Side-chain replacements in an antibody Fv against MPT63

The starting design was an antibody Fv, modelled against a site made mostly of loops on the immunogenic protein MPT63 of Mycobacterium tuberculosis. Every structure and every verdict on binding here came from computation, with nothing measured.

Target sequence: AYPITGKLGSELTMTDTVGQVVLGWKVSDLKSSTAVIPGYPVAGQVWEATATVNAIRGSVTPAVSQFNARTADGINYRVLWQAAGPDTISGATIPQGEQSTGKIYFDVTGPSPTIVAMNNGMEDLLIWEP

Starting design: VH: QVQLQESGPGLVKPSETLSLTCTVSGFSVSDYNLHWVRQAPGKGLEWLGVIWYSGRTDYNTPFTSRLTISVDTSKNQFSLKLSSVTAADTAVYYCARLDKDALGHWGQGTLVTVSS VL: EIVLTQSPDFQSVTPKEKVTITCRASQSVLDYLHWYQQKPDQSPKLLIKHATESVSGIPSRFSGSGSGTDFTLTINSLEAEDAATYYCQQSSSPEFTFGQGTKLEIK

Folding the sequences together gives this model.
Amino acid sequence: AYPITGKLGSELTMTDTVGQVVLGWKVSDLKSSTAVIPGYPVAGQVWEATATVNAIRGSVTPAVSQFNARTADGINYRVLWQAAGPDTISGATIPQGEQSTGKIYFDVTGPSPTIVAMNNGMEDLLIWEP
Amino acid sequence: QVQLQESGPGLVKPSETLSLTCTVSGFSVSDYNLHWVRQAPGKGLEWLGVIWYSGRTDYNTPFTSRLTISVDTSKNQFSLKLSSVTAADTAVYYCARLDKDALGHWGQGTLVTVSS
Amino acid sequence: EIVLTQSPDFQSVTPKEKVTITCRASQSVLDYLHWYQQKPDQSPKLLIKHATESVSGIPSRFSGSGSGTDFTLTINSLEAEDAATYYCQQSSSPEFTFGQGTKLEIK
């Protein structure tokens, strides 16, 4: 049952909606960033985290757009996945047994986040907390 | 002030390579994700692919073996090559710039007809 | 591949009426759903971004709603110049997709 919660730096495992694909996500190093994001008018402070996706069973197209940085009080800052810098995690499909690592970036316009969450627009799926 | 303009041959023979260039002004091609979209006559919009400002490309799956998108920063241009064309590739071809997460600026479009 | 299905394909509408167009995604696209207007022989024009966000220069009669899989574009008081084809498009994954389009004509 979702959400699955763990500490920042741990791998959290999920399945696709039909149960055929199994993948793991690891998120670590949530912090403010000095990255410059061309073509994106940043309103607040850029923050970053490092994400790794592991295709455990089946091929995985990572849903990188589902990440949020979140404050303890529940304020969310969405990921800047399409406008982010060159180290941004690839959203390309990865074959079974392979993994992909890269940065995820956020435009933090309010209090500092301490949590990273994946949310599919309806519910939290994975939550990384301190 | 931001402008995109497609150029290239309007007629291409079957089995040959369709080659188009998008010339941009008001921004640098190295700063934005740049897309190609096409529209067959009387049909809907079909996304073809993107070149990211990092140089990475992503293509619509049916086109992965035939499509190449590239950039020429010295001319402030990016281009599309589609190999082994058939009549089904007859379409208006648009270049477009991604503004954050949406295609906010489009070229005028150029019709390419594939015919003997 | 994320398939976007629009409804209706075609609608003949009377000026001043409220018009709604729906877009259903085959899987969640969050709010990475955008609406475009295309008039005959013109390039598409962005109307609504991120499901609900207004775009500078677009009349306020255009609004969007929804999240996840079910989205609606609303024209609250149709004008004659709104006769066009409307497309939804998702950007939640590297492969963008468009809906098949909804053509509006004026009665």

Numbering runs sequentially along each chain. Binder residues carry VH or VL, and unmarked residues belong to the target.

Target W81 and Q82 lay at the centre. VH W52 rested against both, VL P94 against W81 and G91, and VH L98 and VL F96 against Q82, which also formed hydrogen bonds with VH N33 and VL S91. On one side, VH Y53 bonded to the backbone from A83 to G85, while VH D31, VH Y32 and VH K100 covered P38 to Y40. On the other, VL D31 formed a salt bridge with R78, and VL S28 and VL L30 met N120. Each variant was compared with its parent, the best design up to that point.

S to A at VL position 92 left predicted binding about the same, and the parent stayed. The serine had bonded to target S65 through its backbone, and alanine did likewise, so the hydroxyl seemed dispensable. New VH contacts with T88, I89 and S90 brought no net benefit.

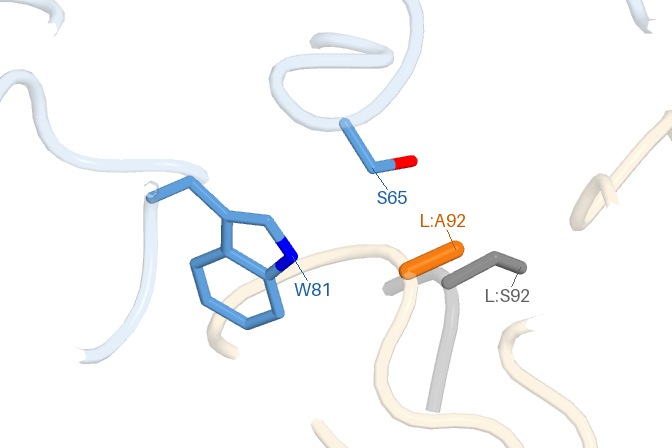
S to A at VL position 92, with the old side chain in gray, the new one in orange, and target S65 and W81 in blue. Here and below, any dashes link polar atoms that lie close in one sampled model; the text follows the consensus of the predictions, so the two can differ.

The variant with R to N at VH position 56 scored below the parent. Arginine had only grazed target I89 and S90, and the shorter asparagine found no stable partner. VH W52 and VL F96 also lost their packing against Q82, suggesting that this peripheral position influenced how the centre sat.

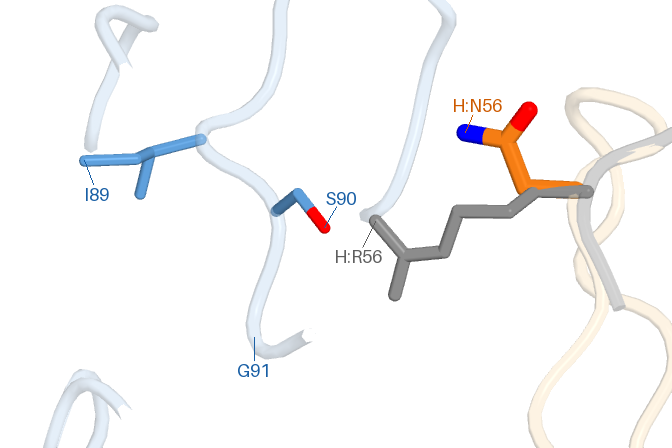
R to N at VH position 56, beside target I89, S90 and G91.

D to N at VH position 31, together with R to S at VH position 56, lowered predicted affinity. VH N31 stayed against target P38 and added a backbone hydrogen bond with G39, while the serine merely brushed G85 and P86. Central packing again suffered, as VH W52 left W81 and VL F96 left Q82. Neither replacement could be blamed alone.

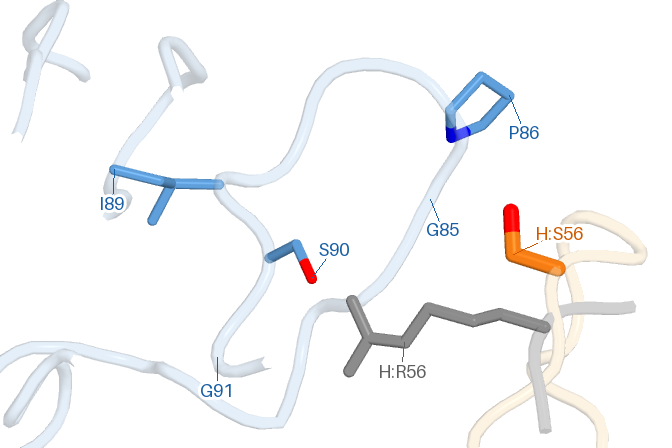
R to S at VH position 56, with target G85, P86 and I89 to G91.

With K to Y at VH position 100 and T to S at VL position 52, the design scored level with the parent and was not kept. The tyrosine lay against target Y40, as lysine had, and also reached P41. VL position 52 had no lasting contact with either side chain. The broader packing yielded no evident advantage.

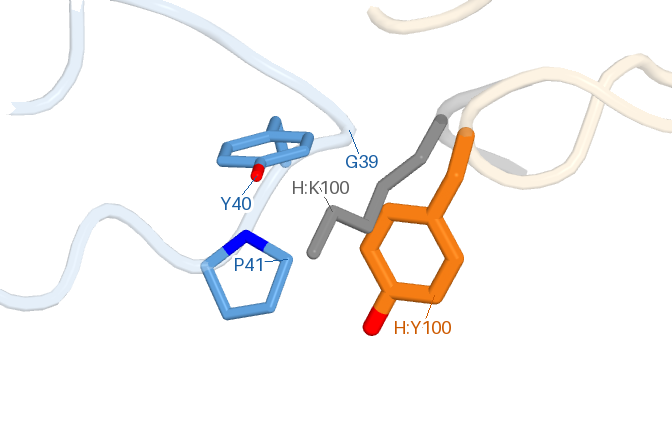
K to Y at VH position 100, near target G39, Y40 and P41.

After W to N at VH position 52 and D to Q at VL position 31, predicted binding was far weaker. The complex could not be modelled reliably, so the new contacts were unknown. The pair removed both a large ring from target W81 and Q82 and the charge that paired with R78. Either loss, or both, could have been responsible.

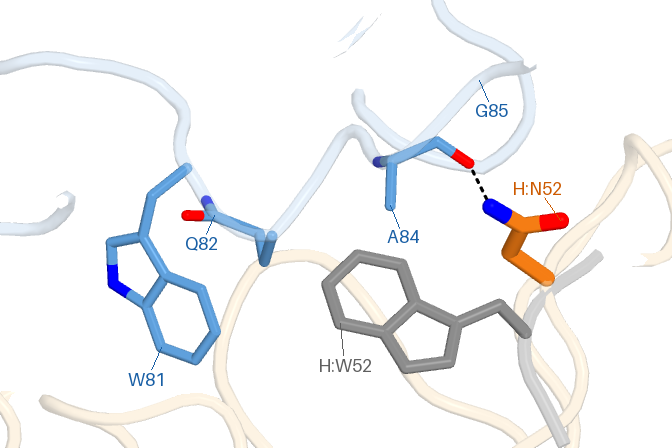
W to N at VH position 52, with target W81, Q82, A84 and G85.

R to T at VH position 56 with S to G at VL position 93 was expected to give a weaker binder. Both positions touched the target only lightly before and after, but VH D31 and VH Y53 came away from P38. Glycine may have loosened its loop, although this variant also shared the loss of VH R56 with earlier weaker ones.

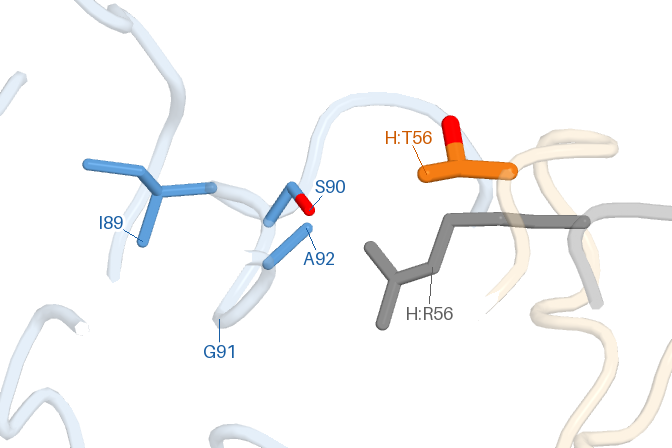
R to T at VH position 56, alongside target I89 to A92.

D to Y at VH position 58 and S to N at VL position 28 raised predicted affinity slightly, and this variant became the parent. The tyrosine skimmed target S90, G91 and A92, where aspartate had only approached A92. The asparagine preserved serine's hydrogen bond to the N120 backbone, though not its packing. The ring's wider reach may have helped, but the replacements were not separated.

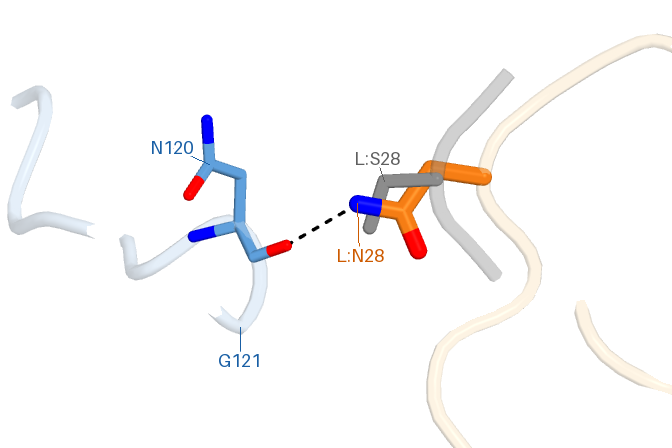
S to N at VL position 28, next to target N120 and G121.

On this parent, S to A at VL position 92 made predicted binding stronger and was carried forward. Serine's backbone bond to target S65 gave way to faint contact with S65 and W81, and some contacts with W81 and Q82 disappeared elsewhere. These changes did not explain the gain. The same replacement had earlier been neutral, so its value apparently depended on the surrounding sequence.

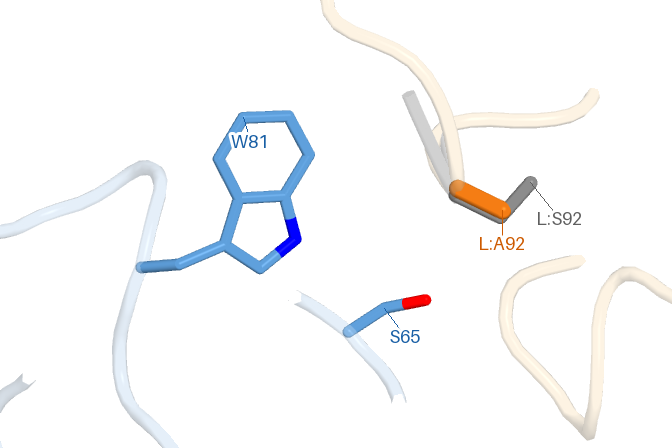
S to A at VL position 92, with target S65 and W81.

Combining N to H at VH position 33 with S to L at VL position 91 put the score far below the parent's. Histidine retained the hydrogen bond to the target Q82 backbone. Leucine leaned on W81, but the backbone bond from its position to Q82 was gone, as were VH contacts with P38 and G39. Larger side chains may have crowded the centre.

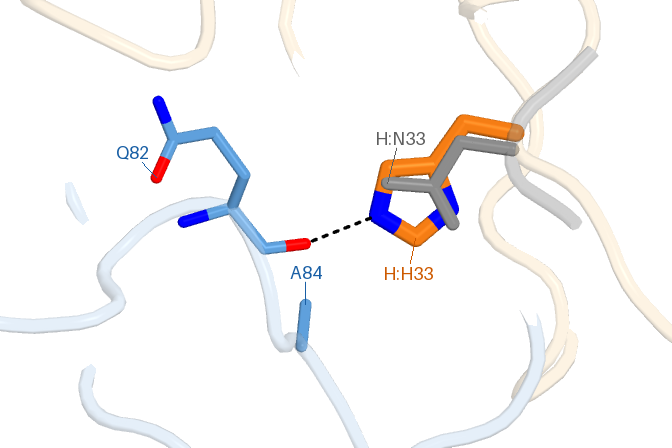
N to H at VH position 33, near target Q82 and A84.

The variant carrying S to N at VH position 54 and P to I at VL position 94 was expected to be a stronger binder, and both replacements were kept. Where serine had rested against target P86, asparagine formed a hydrogen bond to its backbone, a natural role for an amide beside an exposed loop. Isoleucine covered W81 and G91 as proline had, and VH L98 regained Q82. Either replacement could have supplied the gain.

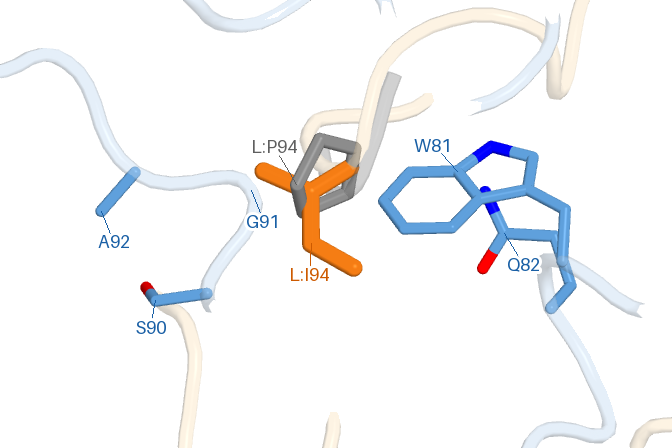
P to I at VL position 94, among target W81, Q82 and S90 to A92.

With I to L at VL position 94, predicted affinity fell. Leucine still met target W81 and G91 and even added A92, but VH W52 lost A84 and T88, and VH N54 lost its bond to P86. Since the two side chains are isomers, the position of the branch probably mattered to the fit.

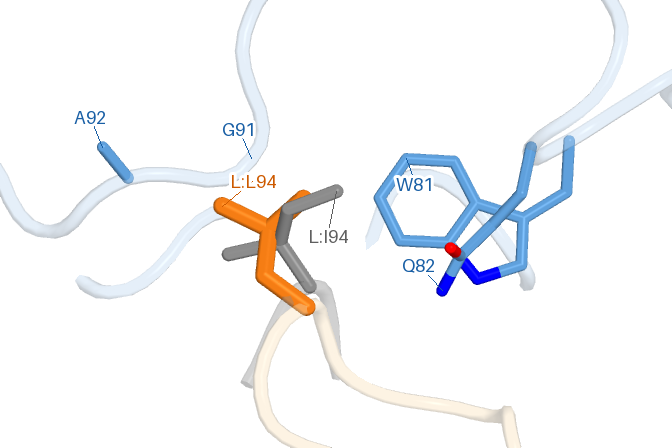
I to L at VL position 94, with target W81, Q82, G91 and A92.

K to Y at VH position 100, now made alone, scored below the parent. The ring again added target P41 to the contact with Y40, while VH packing on P38, A84 and A92 was lost. Accommodating it may have cost more in this parent than in the starting design, where it had been part of a neutral pair.

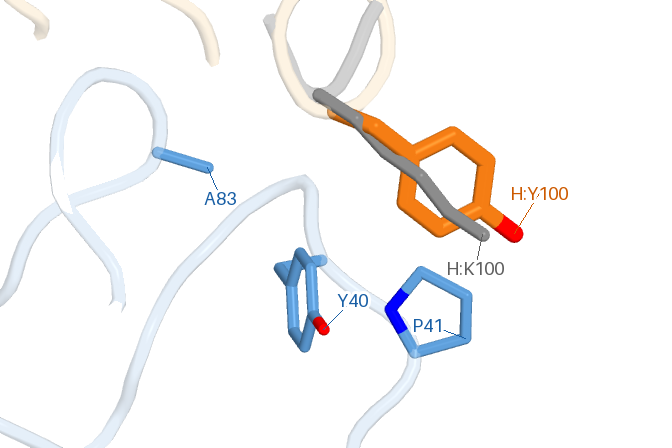
K to Y at VH position 100, beside target Y40, P41 and A83.

K to H at VH position 100 plus L to D at VL position 30 gave much weaker predicted binding. Histidine, like tyrosine, lay against target Y40 and P41. The leucine had covered S65 and N120, whereas aspartate met only G121, and the bond from VH N54 to P86 vanished. Putting a charge in place of nonpolar packing was a plausible cost, though histidine may have contributed.

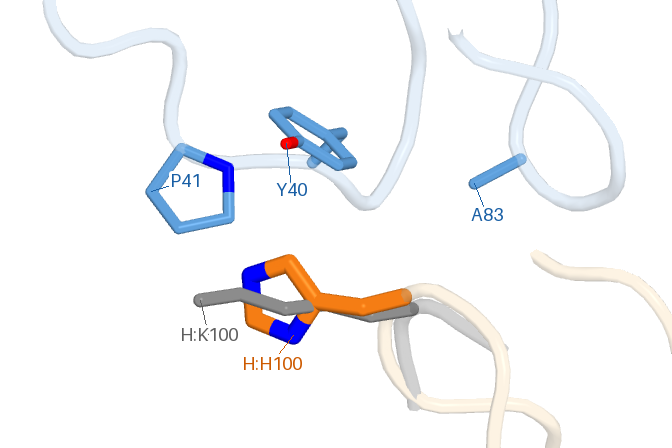
K to H at VH position 100, facing target Y40, P41 and A83.

After Y to N at VH position 58, predicted affinity was far lower. In the parent, tyrosine had come to form a hydrogen bond with target S90 and to rest on A92, and asparagine hardly reached either. This single replacement showed that the position mattered, probably because the long, rigid tyrosine could deliver both a hydroxyl and a packing surface.

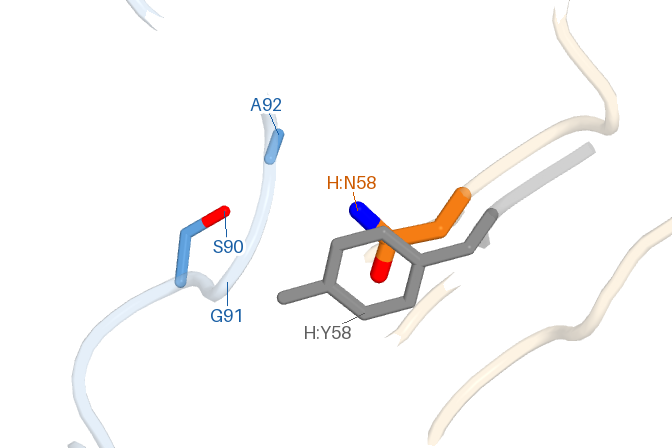
Y to N at VH position 58, near target S90, G91 and A92.

D to N at VH position 31 with A to I at VL position 92 was expected to make a weaker binder. The asparagine stayed on target P38 but lacked the parent's backbone bond with G39. Isoleucine kept the backbone bond to W81 and pressed against S65, while VH Y53 and VH Y58 lost bonds to G85 and S90. The added bulk may have shifted the Fv, but its effect was not isolated.

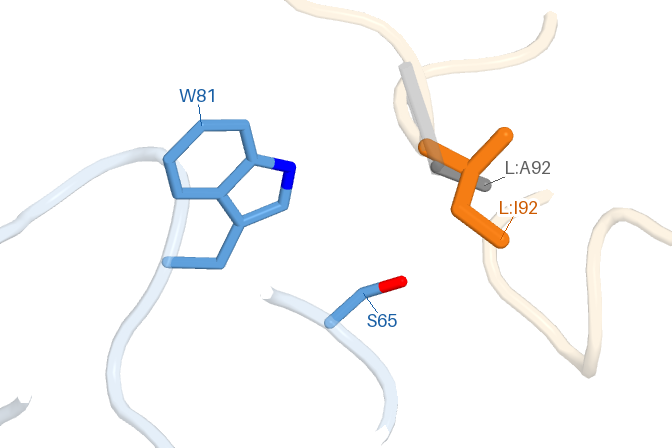
A to I at VL position 92, beside target S65 and W81.

D to L at VH position 101 and I to A at VL position 94 together scored far below the parent. The aspartate had bonded to the target Q82 backbone. Leucine, whose side chain cannot form hydrogen bonds, kept only the packing there and added contact with Y40. Alanine still touched G91 but fell short of W81. The loosened hold on both central residues probably explained the large drop.

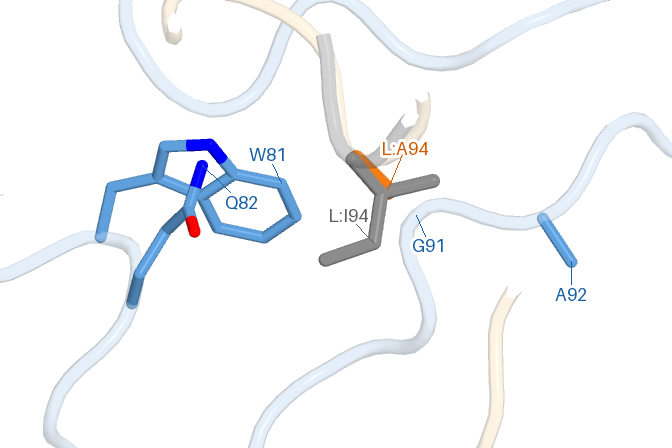
I to A at VL position 94, with target W81, Q82, G91 and A92.

S to D at VL position 93 strengthened predicted binding, and the replacement was kept. Both residues bonded to target Q82 through their own backbone, and no contact changed elsewhere, so the contacts offered no explanation. An effect of the carboxylate on loop shape or electrostatics was only a possibility.

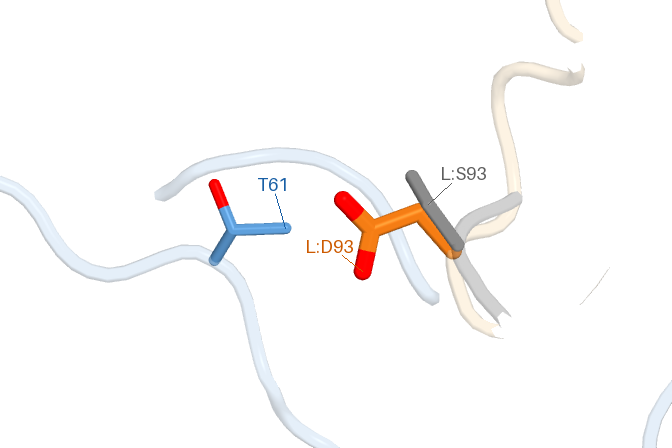
S to D at VL position 93, shown with target T61.

With Y to L at VH position 58 and K to W at VH position 100, predicted affinity was far lower than the parent's. Leucine, lacking a hydroxyl, gave up the hydrogen bond to target S90 and found no stable partner. Tryptophan lay against Y40 and P41 as lysine had, but without the backbone bond to A83, and VH N54 and VH R56 lost their bonds to P86 and T88. Both positions had already proved sensitive to single replacements, so either could have contributed.

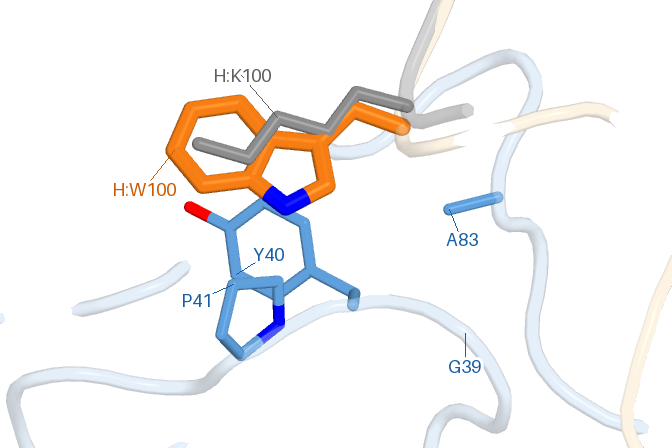
K to W at VH position 100, near target G39, Y40, P41 and A83.

The best design overall was the variant that introduced VL D93, with a confidently modelled interface and predicted binding far stronger than at the start. It carried S to N at position 54 and D to Y at position 58 in VH. In VL it carried S to N at position 28, S to A at position 92, S to D at position 93 and P to I at position 94.

Final design: VH: QVQLQESGPGLVKPSETLSLTCTVSGFSVSDYNLHWVRQAPGKGLEWLGVIWYNGRTYYNTPFTSRLTISVDTSKNQFSLKLSSVTAADTAVYYCARLDKDALGHWGQGTLVTVSS VL: EIVLTQSPDFQSVTPKEKVTITCRASQNVLDYLHWYQQKPDQSPKLLIKHATESVSGIPSRFSGSGSGTDFTLTINSLEAEDAATYYCQQSADIEFTFGQGTKLEIK

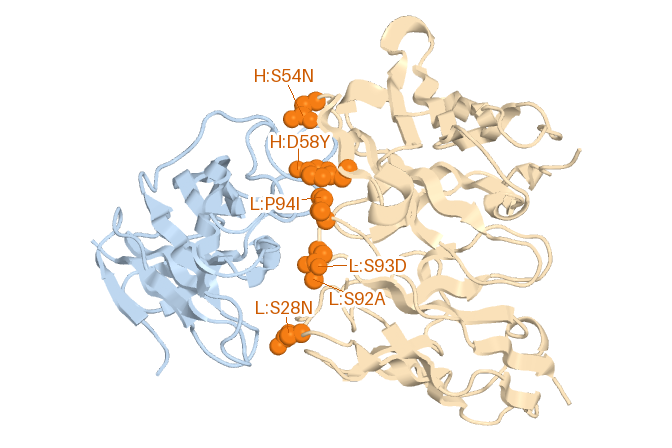
The whole final complex, with the target in pale blue, the binder in pale orange and the side chains that differ from the start as orange spheres.

The predictions favored a binder that enclosed target W81 and Q82 and offered hydrogen bonds to the exposed backbone of that loop. At the centre, this meant compact polar residues at VH N33, VH D101 and VL S91, with nonpolar packing from VH L98 and VL F96. VL position 94 did best with isoleucine, beside a small alanine at VL position 92 and an acidic aspartate at VL position 93. Farther along the target loop, the interface rested on the rings of VH W52, VH Y53 and VH Y58, the amide of VH N54 and the long side chain of VH R56. The flanks were held by VH K100 on Y40, VL N28 and VL L30 on N120, and VL D31 opposite R78.

The clearest things to avoid, judged from single replacements, were asparagine at VH position 56 or 58, leucine at VL position 94 and, in the improved design, tyrosine at VH position 100. Paired replacements argued less directly against enlarging the small central residues, removing VH W52 or the salt bridge, and placing a charge at VL position 30. Added local contact often came with losses elsewhere, so the predictions tended to favor side chains that fitted without unsettling the rest of the interface.